Interviewer: The target is an HTH merR-type domain-containing protein from Bacillota.

Target sequence: MTIKEVSKKYGISTDTLRYYERIGLFPRIKRTASGIRNFDEEACEWIVFIKCMRDCDIQIAPLTQYVALSFEKGTERQRLDILKEQRARLVRQRDELDATLERLNKKVQHYEDVLNAQG

Starting nanobody, numbered sequentially along the chain: QVQLQESGGGTVQPGGSLKLSCSAAPERPIIFLGRGWFRQAPGQEREFVAGILSPLGDTYYADSVKGRFTISRDNAMNAVYLQMNSVKAEDTAVYYCAASKRFLPVKPQESYDYWGQGTQVTVSS

Designer: Every structure and outcome here is a computed prediction, with no experiment behind it.

Interviewer: The first variant carries I31→R in the nanobody's CDR1 and P55→V in CDR2. How does it fare?

Designer: It ranks far below the starting design. Originally, I31 rests against the target's E45 and V48, and P55 against its E45, W46 and F49. The variant has no reliable docked position, so its contacts can't be read. Adding charge beside a hydrophobic patch could hurt, as could losing proline's rigid ring.

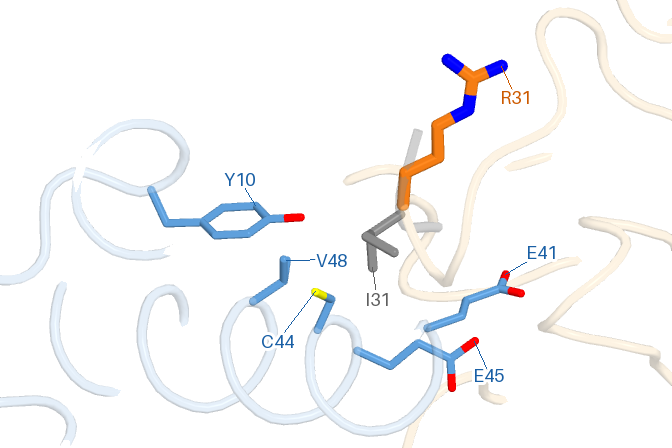
I31→R overlaid on the earlier pose near target Y10, E41, E45 and V48, with the old side chain gray, the new one orange and target residues blue. These views use one predicted model apiece and draw its polar contacts as dashes; the text goes by what most predictions agree on, which may be fewer bonds.

Interviewer: What about L33→F in CDR1, again with P55→V?

Designer: Predicted binding is sharply reduced. L33 normally lies against the target's V48, F49 and C52, but this variant's placement is also uncertain. Phenylalanine keeps the hydrophobic character and may be too bulky, though P55→V could account for the drop by itself.

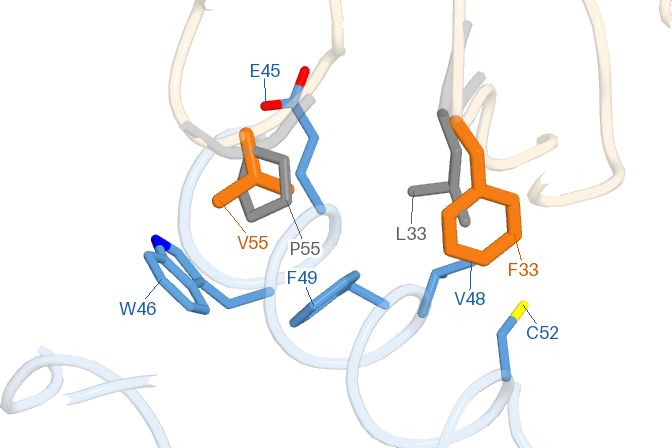
L33→F and P55→V overlaid on the earlier pose, with target E45, W46, V48, F49 and C52.

Interviewer: And R28→K in CDR1 with T59→I in CDR2?

Designer: That ranks above the starting design and becomes the best design so far, so both swaps carry forward. Neither position keeps in touch with the target before or after, which leaves the gain unexplained by contacts.

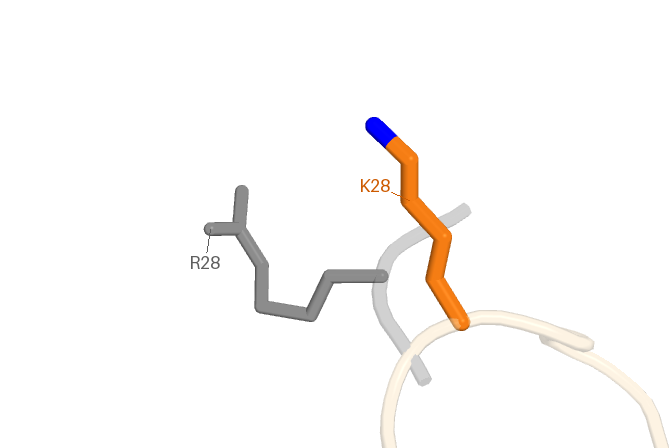
R28→K, with no target residue near enough to draw.

Interviewer: Building on that, what do L33→Q and P55→K do?

Designer: The variant scores far below the best design so far. No dependable binding arrangement emerges. Both original side chains cover the target's F49, and I infer that a polar amide and a charged lysine are poor substitutes on that oily surface.

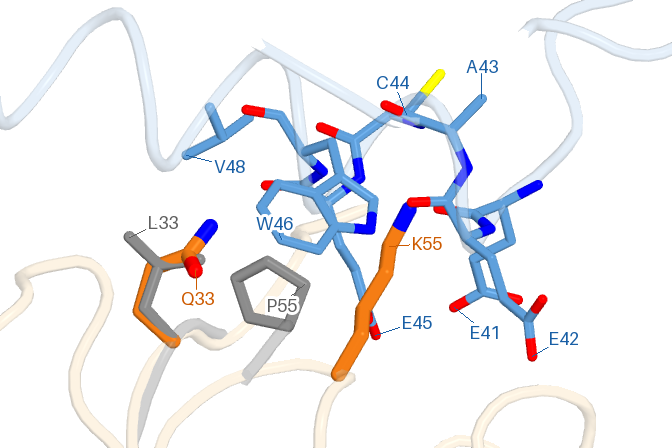
L33→Q and P55→K overlaid on the earlier pose, near target E42, E45, W46 and V48.

Interviewer: Next, R35→K in CDR1 and S54→I in CDR2?

Designer: Predicted binding improves, and both swaps join the best design so far. S54 only grazes the target's E45, whereas I54 sits firmly against it. Glutamate has a nonpolar stem below its charged tip, which isoleucine can cover. That is a plausible source of the gain, although R35→K could contribute indirectly, with neither side chain holding a target contact.

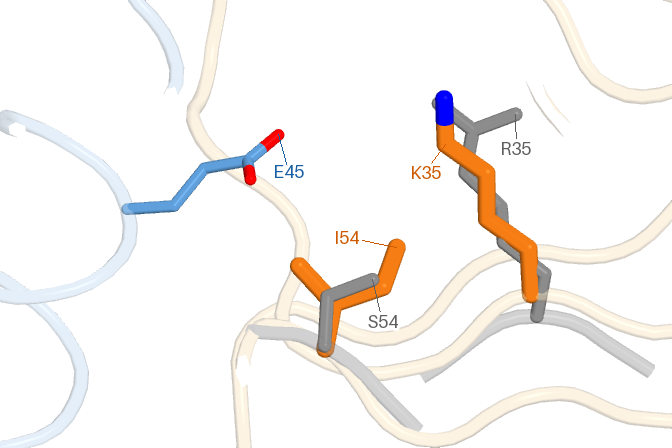
S54→I and R35→K, with target E45.

Interviewer: Suppose I54→S restores the serine, alongside P108→K in CDR3.

Designer: It ranks much lower than the best design so far. Position 54 goes back to brushing the target's E45, and the nanobody's L33 loses its contact with the target's C52. Position 108 makes no lasting contact either way. This fits a useful role for I54, but removing a proline could also alter CDR3.

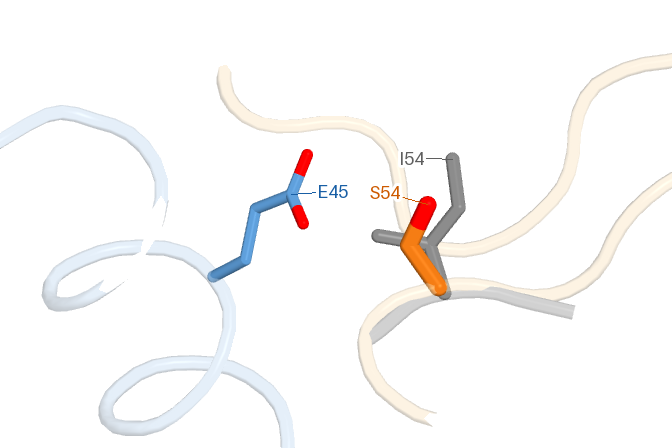
I54→S beside target E45.

Interviewer: How about I31→K with P55→R?

Designer: We expect a much weaker binder than the best design so far. The prediction can't place it with any certainty. Positive charges might seem suited to the target's E45, but I31 and P55 also cover its V48, W46 and F49, where long, charged side chains probably fit badly.

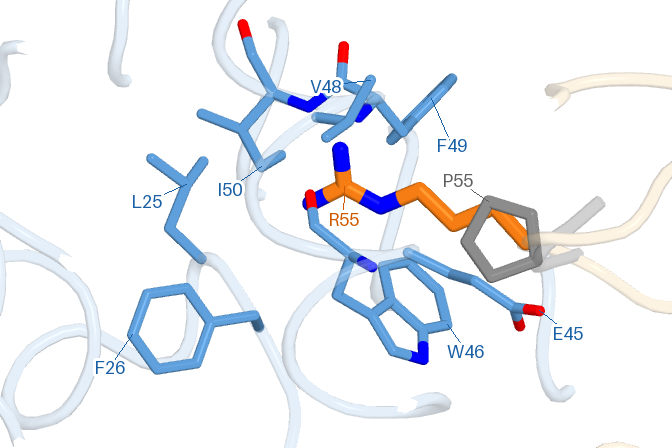
P55→R overlaid on the earlier pose, near target E45, W46, V48 and F49.

Interviewer: What happens with G34→Q in CDR1 and R102→E in CDR3?

Designer: This variant ranks higher and takes over as the best design so far, with both swaps kept. E102 lightly touches the target's C52, where R102 had no regular partner, and position 34 has none before or after. The nanobody's L56 gives up the target's S70 and now lies against W46, F49 and Y66. The loops may settle differently, but these contacts don't clearly explain the gain or single out either swap.

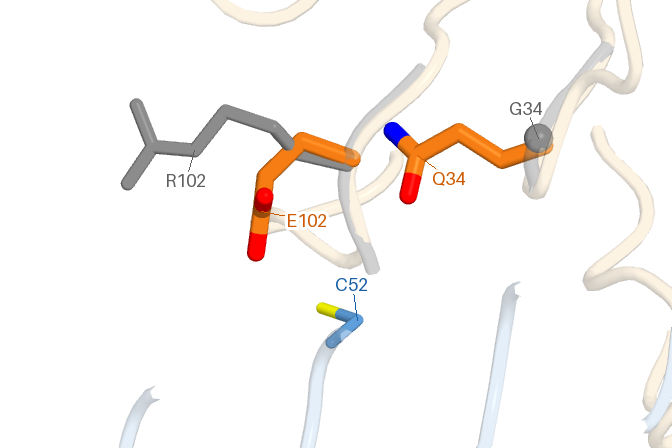
R102→E and G34→Q, with target C52.

Interviewer: Then I54→R and L56→V, both in CDR2?

Designer: Those put it far below the best design so far. R54 merely skims the target's E45 and F49, replacing isoleucine's close fit without forming a salt bridge. V56 keeps the target's W46 and F49 but loses Y66, presumably because valine is a carbon shorter than leucine.

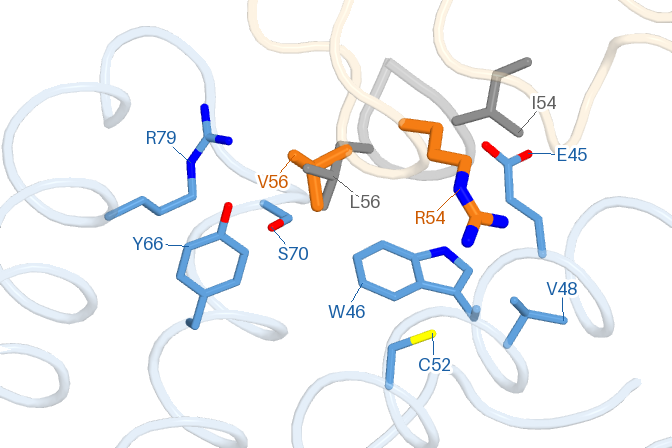
I54→R and L56→V, with target E45, W46 and Y66 among the surrounding residues.

Interviewer: And I54→S paired with E102→K?

Designer: Predicted binding falls steeply from the best design so far. Serine again makes only faint contact with the target's E45, and K102 loses the light touch on its C52. The nanobody's D58 is no longer close to the target's E76, which should ease repulsion between the two acids, yet any such benefit is evidently outweighed.

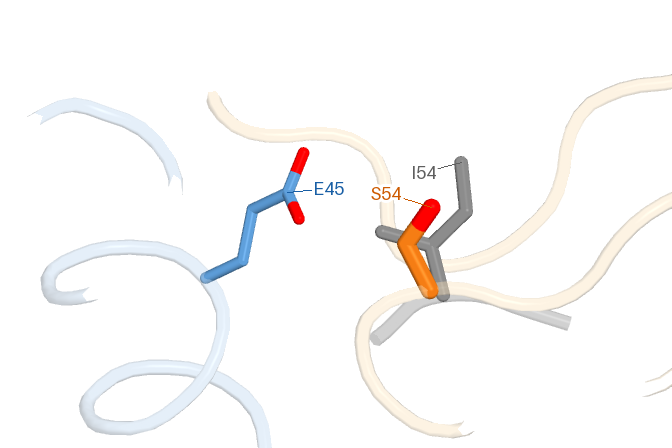
I54→S next to target E45.

Interviewer: What does I31→L with P55→W give?

Designer: A far lower rank than the best design so far. Its position on the target is unresolved. Both replacements are hydrophobic, so that property alone isn't enough. Tryptophan may crowd the space proline fills beside the target's W46 and F49, and leucine may meet its V48 differently from isoleucine.

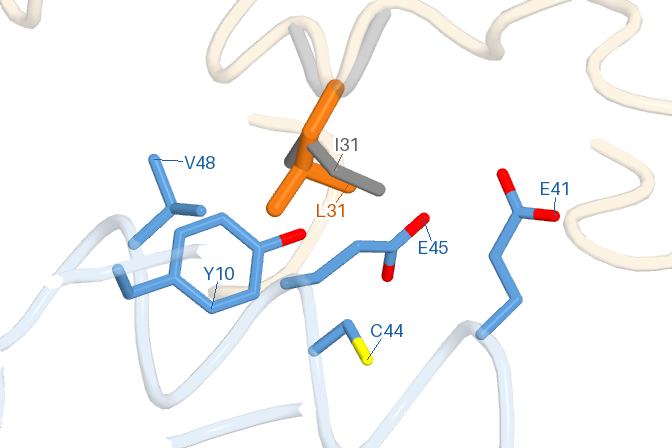
I31→L overlaid on the earlier pose, near target Y10, C44, E45 and V48.

Interviewer: Now P55→N together with E102→F?

Designer: It is expected to bind much more weakly than the best design so far. With no trustworthy model of the complex, I can't say whether F102 reaches the target's C52 as E102 does. Asparagine is fairly small, but it is polar and lacks the ring that restrains proline's backbone, so it may suit the aromatic patch poorly.

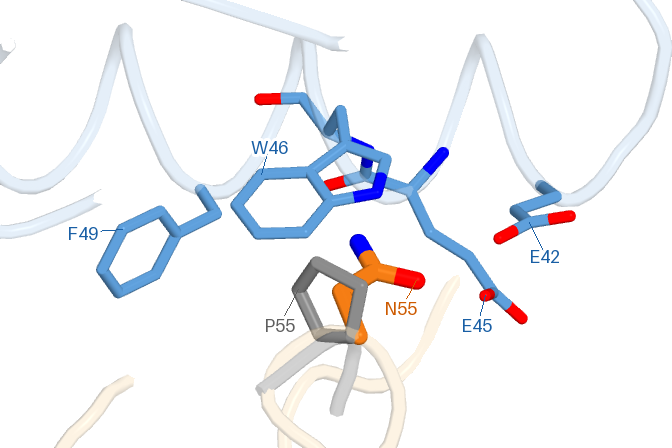
P55→N overlaid on the earlier pose, with target E42, E45, W46 and F49.

Interviewer: What about the neighboring swaps P55→I and L56→S?

Designer: The pair scores well below the best design so far, a large drop. Once more the nanobody finds no convincing placement. P55 and L56 jointly cover the target's W46 and F49. Serine offers little nonpolar surface for that job, and isoleucine may not hold the loop as proline does.

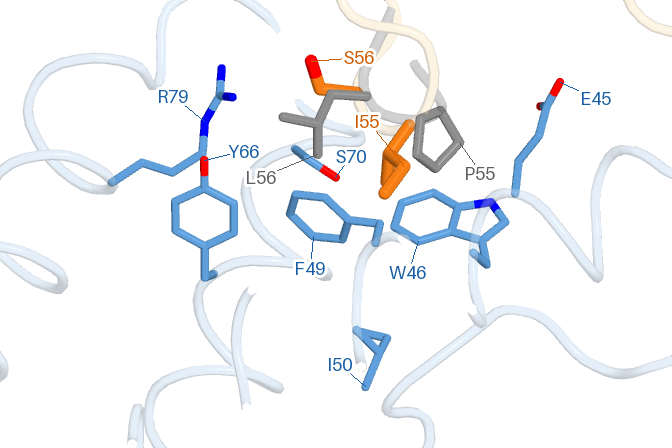
P55→I and L56→S overlaid on the earlier pose, near target W46, F49, Y66 and S70.

Interviewer: How do D58→Q in CDR2 and F103→H in CDR3 compare?

Designer: Predicted binding is greatly reduced relative to the best design so far. D58 forms a salt bridge with the target's R79 while sitting near its like-charged E76. Neutral Q58 removes both interactions and only brushes R79. F103 rests on the target's F49 and M53, whereas the smaller, more polar H103 keeps just F49. Either the lost bridge or the lost packing could matter.

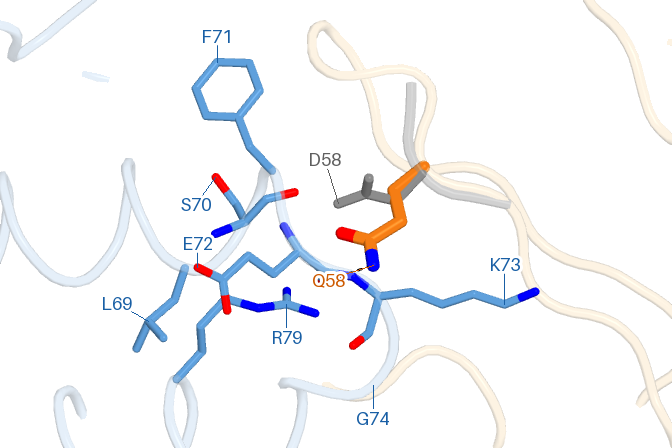
D58→Q, with the earlier binder overlaid on the new pose, near target S70, E72, K73 and R79.

Interviewer: Take I31→R with L33→V.

Designer: That ranks far lower than the best design so far. R31 keeps the target's V48 and trades E45 for C44, a hydrogen bond to Y10 and a salt bridge with E41, though it also approaches the positive K9. V33 only grazes the target's V48, losing F49 and C52, and the nanobody's F103 shifts from M53 to C52. The new polar contacts apparently don't make up for the rest. Since R31 can dock here, P55→V looks the likelier cause of the first variant's uncertain placement, although the backgrounds differ.

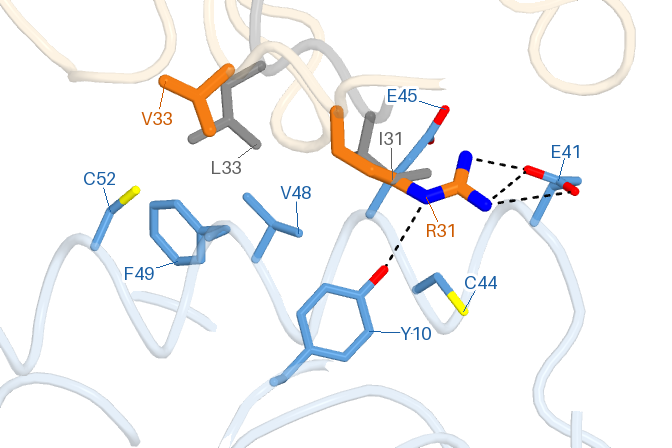
I31→R and L33→V, with target Y10, E41, C44, V48, F49 and C52.

Interviewer: And L33→I with L56→E?

Designer: It too scores far below the best design so far. I33 barely reaches the target's V48 and loses F49 and C52, even as the nanobody's F103 picks up C52. Isoleucine matches leucine in size but branches nearer the backbone, as valine does, so shape seems important. E56 keeps the target's F49 and Y66, adds S70 and hydrogen-bonds to Y66, but it loses W46 and brings a charge into aromatic surroundings.

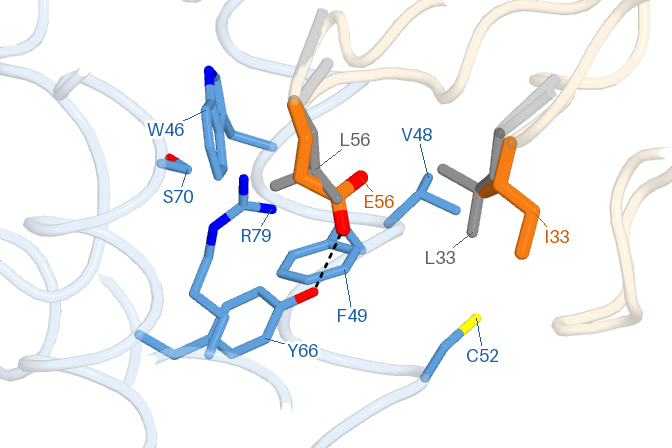
L33→I and L56→E, with target W46, V48, F49, C52, Y66 and S70.

Interviewer: What comes of I31→T plus Y60→K in CDR2?

Designer: A much weaker predicted binder than the best design so far. T31 still lies against the target's E45 and V48, and position 60 has no consistent partner with either side chain, so the contacts don't account for it. Threonine's greater polarity or an indirect effect of losing Y60 are both possible.

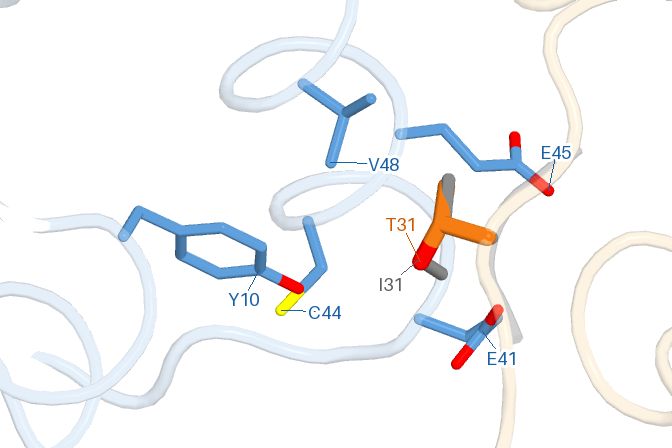
I31→T, with target Y10, E41, C44, E45 and V48.

Interviewer: And I54→T with L104→G in CDR3?

Designer: It ranks far beneath the best design so far. Threonine branches like isoleucine but is smaller and polar, and it only just meets the target's E45. Position 104 has no sustained target contact before or after, though glycine could loosen the loop right beside the nanobody's F103.

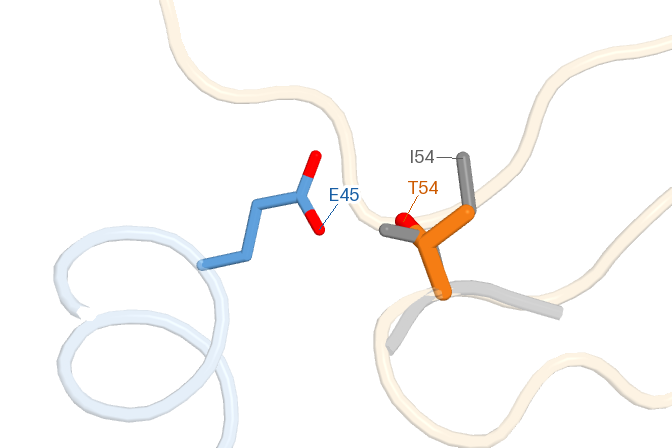
I54→T beside target E45.

Interviewer: Which design comes out best overall?

Designer: The one carrying R28→K, G34→Q, R35→K, S54→I, T59→I and R102→E. It ranks far above the start, and its interface is predicted with confidence.

Final sequence: QVQLQESGGGTVQPGGSLKLSCSAAPEKPIIFLQKGWFRQAPGQEREFVAGILIPLGDIYYADSVKGRFTISRDNAMNAVYLQMNSVKAEDTAVYYCAASKEFLPVKPQESYDYWGQGTQVTVSS

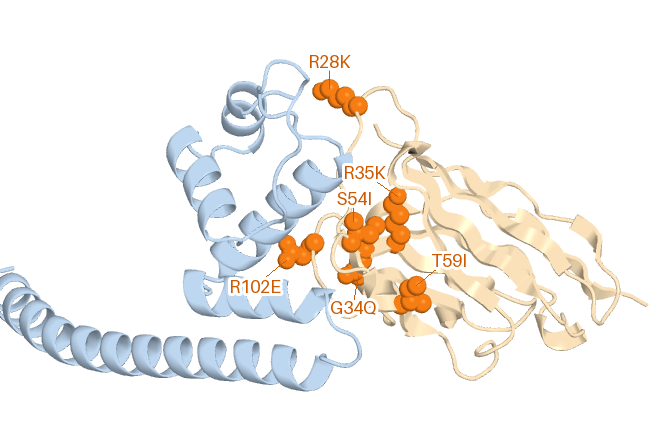
The whole final complex, with the target pale blue, the nanobody pale orange and side chains that differ from the start as orange spheres.

Interviewer: So what does this target want from a binder?

Designer: The predictions favor close-fitting nonpolar side chains over the target's helical patch around E45, W46, V48 and F49. In CDR1, that means isoleucine at 31 against E45 and V48, and leucine at 33 reaching V48, F49 and C52. In CDR2, it means isoleucine at 54 on E45, proline at 55 against E45, W46 and F49, and leucine at 56 spanning W46, F49 and Y66. From CDR3, phenylalanine at 103 covers F49 and M53. Salt bridges complete the interface, from the nanobody's framework R73 to the target's E45 and from its D58 to the target's R79.

The predictions argue most consistently against replacing P55, since every variant that does so loses a reliable placement. They also disfavor shorter or differently branched residues at 33, small polar ones at 54, and trading hydrophobic cover at 31 or 56 for charge, even when new hydrogen bonds appear. All the swaps come in pairs, so these preferences are inferred from recurring patterns. The variants that rank higher leave the original hydrophobic contact residues in place and change positions that had little or no contact with the target.